# Reshaping a nanobody against a Bacteroidota/Chlorobiota toxin

The target is a toxin, or possibly one domain of it, from the Bacteroidota/Chlorobiota group: MKLKFEISELALEDLDNIWEYTVEQWSNEQANKYYNEIFSVIGKICENFDIGKPIDDVKKGHRRTNVKSHMIIYKVKGTTVYIDRILHQKMDIEKHLDE

The starting binder was a nanobody of 126 residues: EVQLQASGGGLVQAGGSLRLSCAASGRISRLYVMAWFRQAPGKEREFVTAIDGRDGSTSYTDSVKGRFTISRDNAKNTVYLEMNSLKPEDTAVYYCATGIVLDFEEAKYPEEYSYWGQGTQVTVSS

Backbone model:
Amino acid sequence: MKLKFEISELALEDLDNIWEYTVEQWSNEQANKYYNEIFSVIGKICENFDIGKPIDDVKKGHRRTNVKSHMIIYKVKGTTVYIDRILHQKMDIEKHLDE
Amino acid sequence: EVQLQASGGGLVQAGGSLRLSCAASGRISRLYVMAWFRQAPGKEREFVTAIDGRDGSTSYTDSVKGRFTISRDNAKNTVYLEMNSLKPEDTAVYYCATGIVLDFEEAKYPEEYSYWGQGTQVTVSS
Repeated sequence: MKLKFEISELALEDLDNIWEYTVEQWSNEQANKYYNEIFSVIGKICENFDIGKPIDDVKKGHRRTNVKSHMIIYKVKGTTVYIDRILHQKMDIEKHLDE
Repeated sequence: EVQLQASGGGLVQAGGSLRLSCAASGRISRLYVMAWFRQAPGKEREFVTAIDGRDGSTSYTDSVKGRFTISRDNAKNTVYLEMNSLKPEDTAVYYCATGIVLDFEEAKYPEEYSYWGQGTQVTVSS
């Protein structure tokens, strides 16, 4: 069974920032391509949430998986994957997950 | 969580025009597709139009093409529906909706939308 997903307000802001940065550095076409790659990985998480690594040391119940230069931070409750943040790989996860 | 409020409905004679507004409770992420659906008495809610926040692409049901125009004002967190050359068969409650719709061809399906406004009545007299 494929899970549903929901995206947090902070993750929506993360995605908007990624879009704006990618358009500024590259193009609208590259920004669309990057979004499609991010949502492709979200789709894979919904098919098999185990593909992400547990990060219980940082935040209980959460997992992370990579897409290009970013990592998707998520948790699963029932039949829904909750996308908490989409952070650049150089960012300190602990500092940003408590926001 | 997005709260939507539709307004601008009313009574108008056939051939007339109306402008509907749908105000969102906060910043509309560019990921959100904004759409209008309508429901006439005794009928199922049907797709009218949608606009993609990413590239501004629009889609219209055939019966409103050339007469209706959807637009989006991100500064005001508002989506508009300009309705021209109105016909009695356009009479319905008009609902705005939003959600994350990755494949824009799926924007015509109400199941894709997570948040719905209360609706605004449009009545077109002959």

The site lay mostly on the target's helices, at E9, L12, E13, L15, D16 and W19, and at N32, Y35, N36, F39, I42 and G43. Strand residues F5 and I7 and loop residue K2 completed it, giving a mixture of hydrophobic, acidic and other polar groups.

All structures and binding effects described here were computed, and none was measured. Numbering runs sequentially along each chain, without an antibody numbering scheme. Each trial made substitutions in the working design, the best nanobody up to that point. The starting nanobody could not be placed reliably on the target.

## The CDR1 and CDR2 loops

Trial 1 changed Y to F at position 32 in CDR1 and R to L at position 54 in CDR2. Neither original residue had known contacts. The pair was predicted to impair binding and was dropped. Both substitutions removed polar groups, but the placement remained uncertain, so contacts offered no explanation.

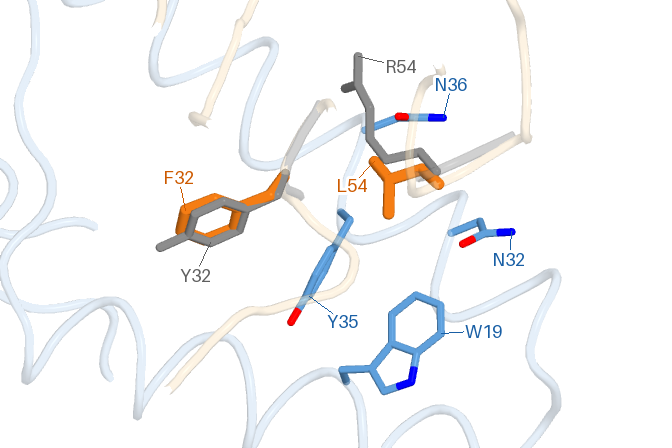
R to L at position 54 and Y to F at position 32 near target W19, N32, Y35 and N36, with the old binder laid onto the new pose, old side chains in gray, new ones in orange and target residues in blue. Here and below, any dashes link polar atoms that lie close in one sampled model; the text follows the consensus of the predictions, so the two can differ.

Trial 2 changed R to I at position 30 and L to A at position 31, two CDR1 residues also without known partners. The modelled interface improved, and this became the working design. The nanobody now had a defined position, with I30 against target W19 and A31 grazing target Y35 and F39. A hydrophobic side chain beside the tryptophan and a smaller neighbor may have let the loop settle, though their contributions could not be separated.

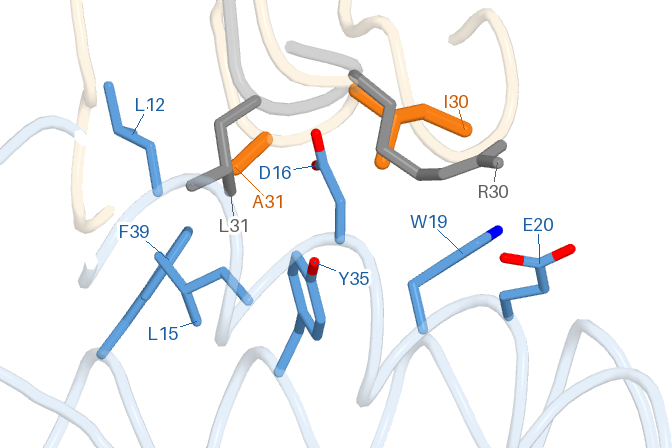
R to I at position 30 and L to A at position 31, with target residues including D16, W19, Y35 and F39.

## CDR3 and its neighboring loops

Trial 3 changed L to I at position 102 in CDR3, where the leucine lay against target F5, F39 and I42. The variant was expected to be a much weaker binder and was discarded. It no longer had a dependable binding orientation. Isoleucine is as hydrophobic as leucine but branches closer to the backbone, which suggested that this patch was selective for shape.

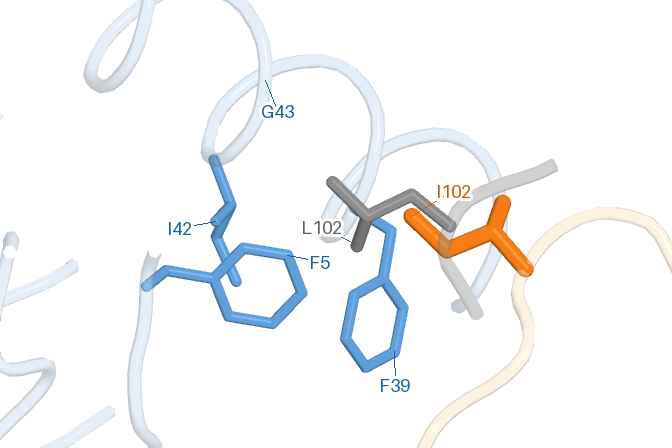
L to I at position 102, with target F5, F39, I42 and G43.

Trial 4 combined I to N at position 30, I to V at position 100 and S to D at position 114. Binder I30 had touched target W19, I100 had met target F5, I7 and F39, and S114 had no regular partner. Predicted binding was essentially unchanged, so the working design stayed. V100 kept the same hydrophobic partners, while N30 lost W19 but made a backbone hydrogen bond to target D16, perhaps an even trade. D114 remained out of contact.

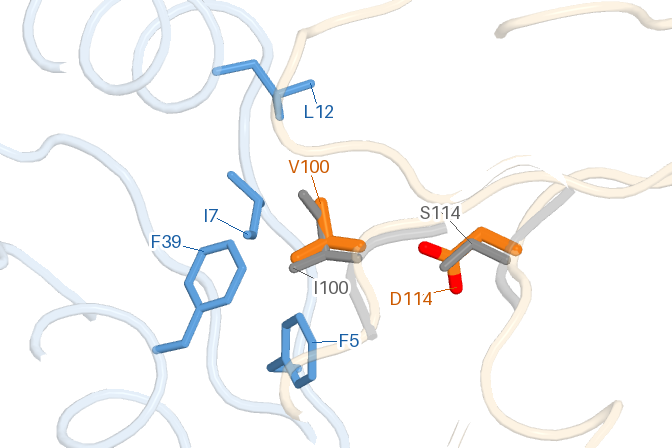
I to V at position 100 and S to D at position 114, with target F5, I7, L12 and F39.

Trial 5 changed R to I at position 27 and R to G at position 54. Binder R27 had formed a salt bridge with target D16, while R54 had rested on target W19 and Y35 and hydrogen-bonded to target N32 and N36. The modelled interface deteriorated sharply, and the pair was rejected. No clear docking position remained. Losing both arginines probably removed too much support, although either loss could have dominated.

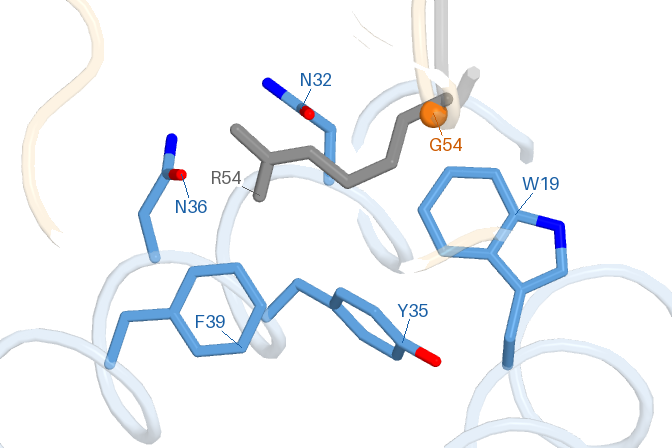
R to G at position 54, with target W19, N32, Y35, N36 and F39.

Trial 6 changed V to P at position 101, where the valine only brushed target F39. This was predicted to improve binding greatly and was carried forward. Proline made similarly slight contact, but other residues shifted their partners. Binder D55 gained a hydrogen bond to target N32, L102 exchanged target F39 for G43, and R54 lost its hydrogen bond to target N36. Because proline restricts the backbone, it may have held CDR3 in a favorable shape.

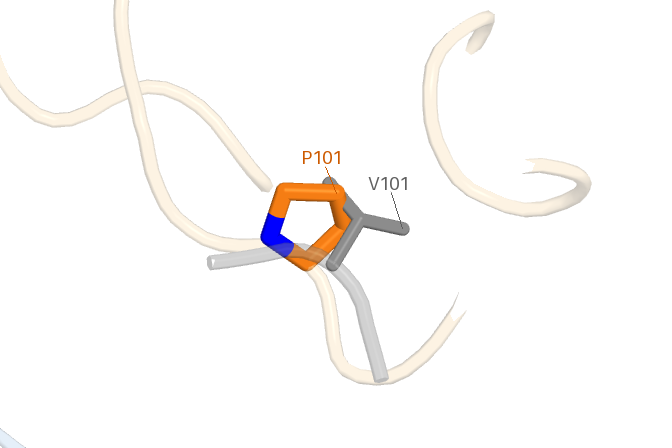
V to P at position 101, with no target residue close enough to be drawn.

Trial 7 changed G to V at position 53, a CDR2 residue with no lasting target contact. The variant was expected to bind far more weakly and was set aside. Its placement became uncertain. Valine allows fewer backbone shapes than glycine and may have disturbed the loop in this particular sequence, but contacts did not explain the result.

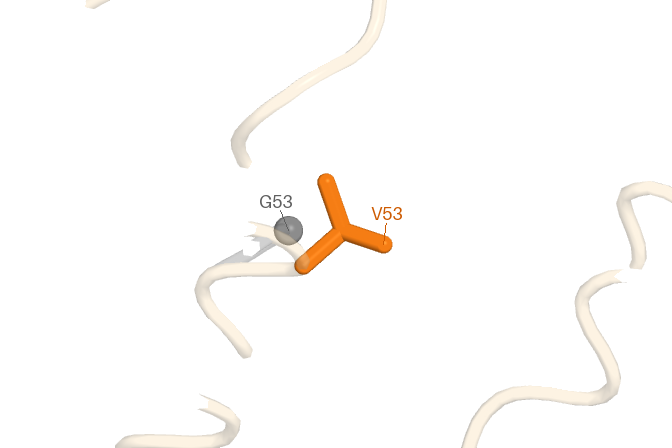
G to V at position 53, with the variant laid onto the earlier design's pose and no target residue near enough to be drawn.

## Around target W19 and Y35

Trial 8 changed I to R at position 30 and A to Y at position 31. Binder I30 by now lay against target D16, W19 and Y35, with a backbone hydrogen bond to D16, and A31 touched Y35. The substitutions were predicted to impair binding severely and were not kept. The nanobody lost its defined position, plausibly because the larger side chains crowded a closely fitting loop.

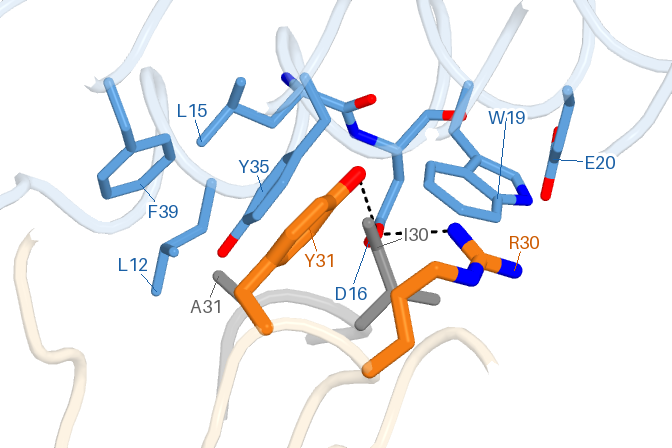
I to R at position 30 and A to Y at position 31, with target residues including L15, D16, W19 and Y35.

Trial 9 changed I to Y at position 30 alone, replacing the same contacts with target D16, W19 and Y35. The modelled interface deteriorated greatly, leaving the working design in place. Tyrosine kept the D16 and W19 interactions and also touched and hydrogen-bonded to target E20, while binder R54 regained its bond to target N36. Position 30 lost target Y35, however. The ring probably fitted this space less well than isoleucine, and the added hydrogen bonds did not compensate.

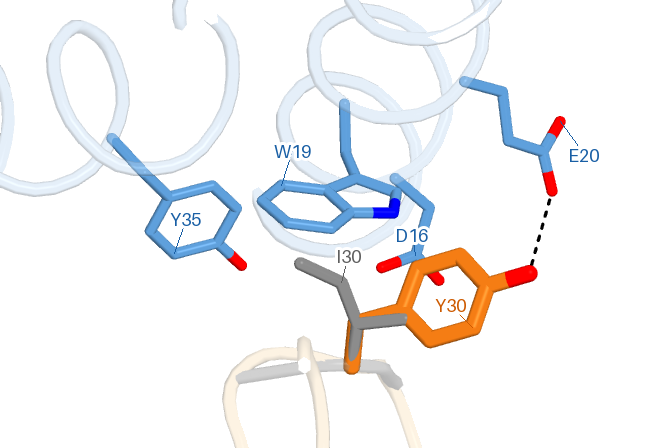
I to Y at position 30, with target D16, W19, E20 and Y35.

Trial 10 combined S to T at position 29, R to Y at position 54 and L to V at position 102. Binder S29 had touched target L12 and hydrogen-bonded to D16. R54 had engaged target W19, Y35 and N32, and L102 had met target F5, I42 and G43. The variant was expected to be a far weaker binder and was discarded. It could not be positioned reliably. Valine branches near the backbone like the isoleucine of trial 3, making it a suspect, but all three loops had changed.

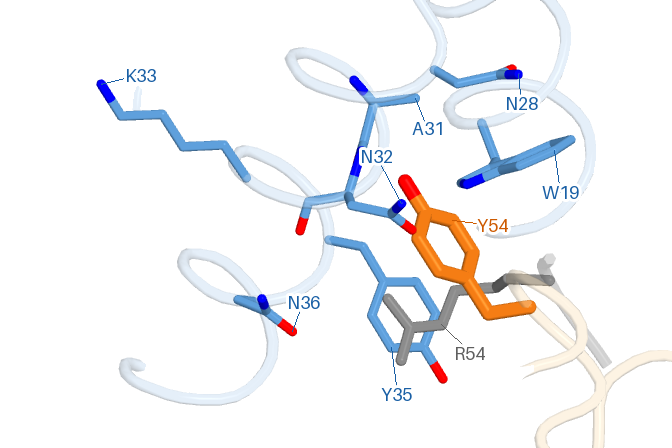
R to Y at position 54 near target W19, N32, Y35 and N36, with the variant laid onto the earlier design's pose.

Trial 11 changed Y to N at position 32 and R to F at position 54. Binder Y32 had leaned on target L12, and R54 had held its contacts with target W19, Y35 and N32. The pair was predicted to impair binding greatly and was dropped. The new asparagine had no consistent partner, and F54 appeared across the site at target F5 and G43. Binder I30 lost target Y35, I100 lost F5, and D55 lost its hydrogen bond to target N32. The nanobody had apparently shifted into a poorer arrangement.

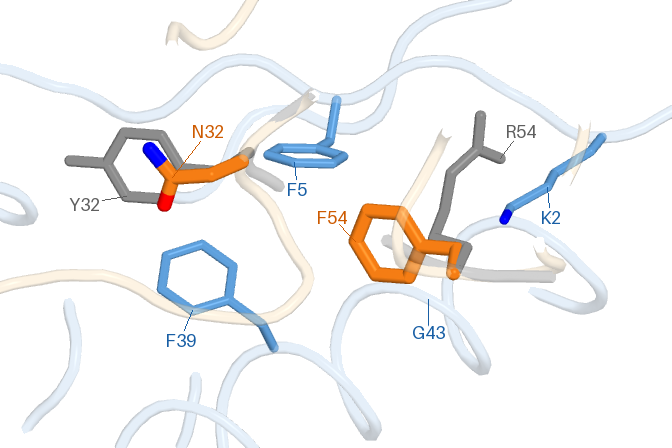
R to F at position 54 and Y to N at position 32 near target K2, F5, F39 and G43, with the old binder laid onto the new pose.

## The margins of CDR2 and CDR3

Trial 12 combined D to A at position 52, I to V at position 100 and E to S at position 105. Only I100 had regular contacts, with target F5, I7 and F39. The modelled interface improved, and all three substitutions entered the working design. V100 kept F5 and F39 but lost I7, A52 and S105 stayed clear of the target, and binder D55 lost its bond to target N32. Contacts therefore did not explain the gain. Removing negative charge may have eased the approach to a partly acidic site.

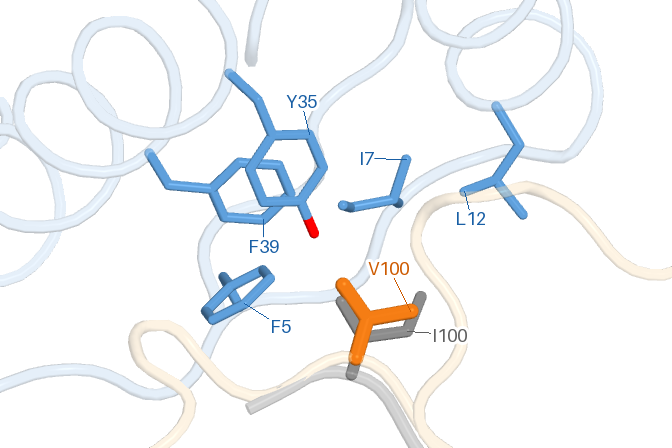
I to V at position 100, with target F5, I7, L12, Y35 and F39.

Trial 13 changed D to S at position 103, which had no persistent target partner. Predicted binding stayed about level, and the aspartate was retained. Serine made no regular contact either, and removing this particular charge brought no evident benefit.

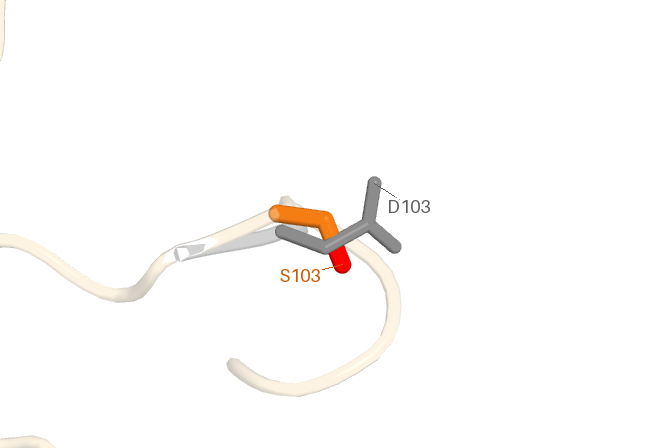
D to S at position 103, with no target residue within drawing range.

## From target D16 across to F39

Trial 14 changed S to N at position 29 and Y to D at position 32. Both original residues had touched target L12, and S29 had also hydrogen-bonded to target D16. The variant was expected to be a much weaker binder and was rejected. N29 preserved the serine's interactions, whereas D32 lost L12. Position 32 was thus the likelier cause, since it traded an aromatic contact for a negative charge near an acidic helix.

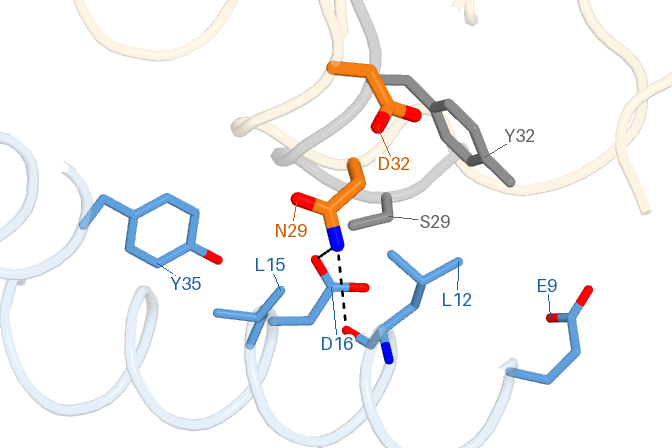
S to N at position 29 and Y to D at position 32, with target E9, L12, L15, D16 and Y35.

Trial 15 changed S to R at position 29 and G to V at position 53. The serine had engaged target L12 and D16, and the glycine had no regular partner. The pair was predicted to improve binding and was adopted. R29 formed salt bridges with target E9 and D16 and lay along L12 and E13, while binder R27 gave up its salt bridge to D16. Binder D55 again hydrogen-bonded to target N32 and also rested against it. Arginine's reach and positive charge probably suited this acidic stretch. V53 made no steady contact, and its presence here showed that the penalty in trial 7 depended on context.

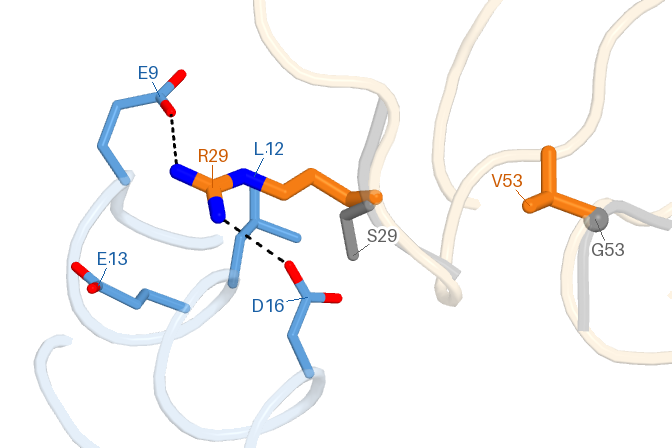
S to R at position 29 and G to V at position 53, with target E9, L12, E13 and D16.

Trial 16 changed D to H at position 55 and L to E at position 102. Binder D55 had touched and hydrogen-bonded to target N32, and L102 had nestled among target F5, F39, I42 and G43. The modelled interface deteriorated severely, and the pair was discarded. No trustworthy orientation remained. Burying glutamate in a hydrophobic patch was probably costly, though the histidine may have contributed.

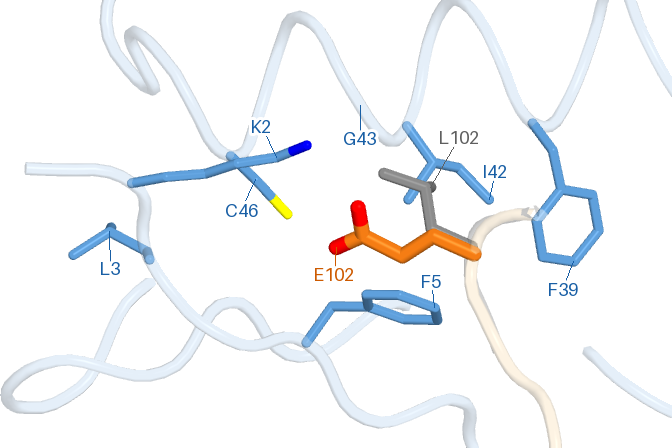
L to E at position 102 near target F5, F39, I42 and G43, with the variant laid onto the earlier design's pose.

## The complete interface

The best design came from trial 15 and carried R29, I30, A31, A52, V53, V100, P101 and S105. It had a confidently modelled interface and was expected to be a far stronger binder than the starting nanobody.

Its sequence was: EVQLQASGGGLVQAGGSLRLSCAASGRIRIAYVMAWFRQAPGKEREFVTAIAVRDGSTSYTDSVKGRFTISRDNAKNTVYLEMNSLKPEDTAVYYCATGVPLDFSEAKYPEEYSYWGQGTQVTVSS

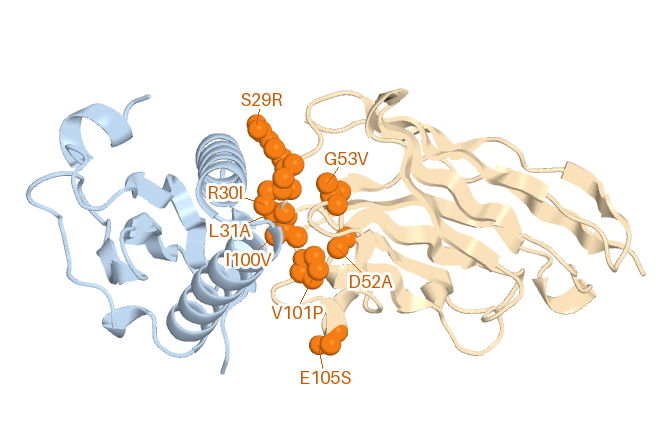
The whole final complex, with the target in pale blue, the binder in pale orange and side chains that differ from the start as orange spheres.

The predictions favored a binder that served three parts of the target. At the acidic helix, they favored a long, positive R29 reaching target E9 and D16, with aromatic Y32 against target L12. Around target W19 and Y35, they favored hydrophobic I30, small A31 and R54, which joined D55 in hydrogen bonding to target N32. At the hydrophobic patch, they favored V100 against target I7 and F39, and L102 among target F5, F39, I42 and G43, with a backbone-restricting proline between them.

The changes to avoid, by the same predictions, were bulky residues in the 30 and 31 pair, small polar residues at 32, and replacements of R54 or L102. Every trial that altered Y32, R54 or L102 fared worse, although only L102 was also tested alone. Reducing negative charge helped in some combinations, and binder E1 still sat near the like-charged target E9, an untested opportunity.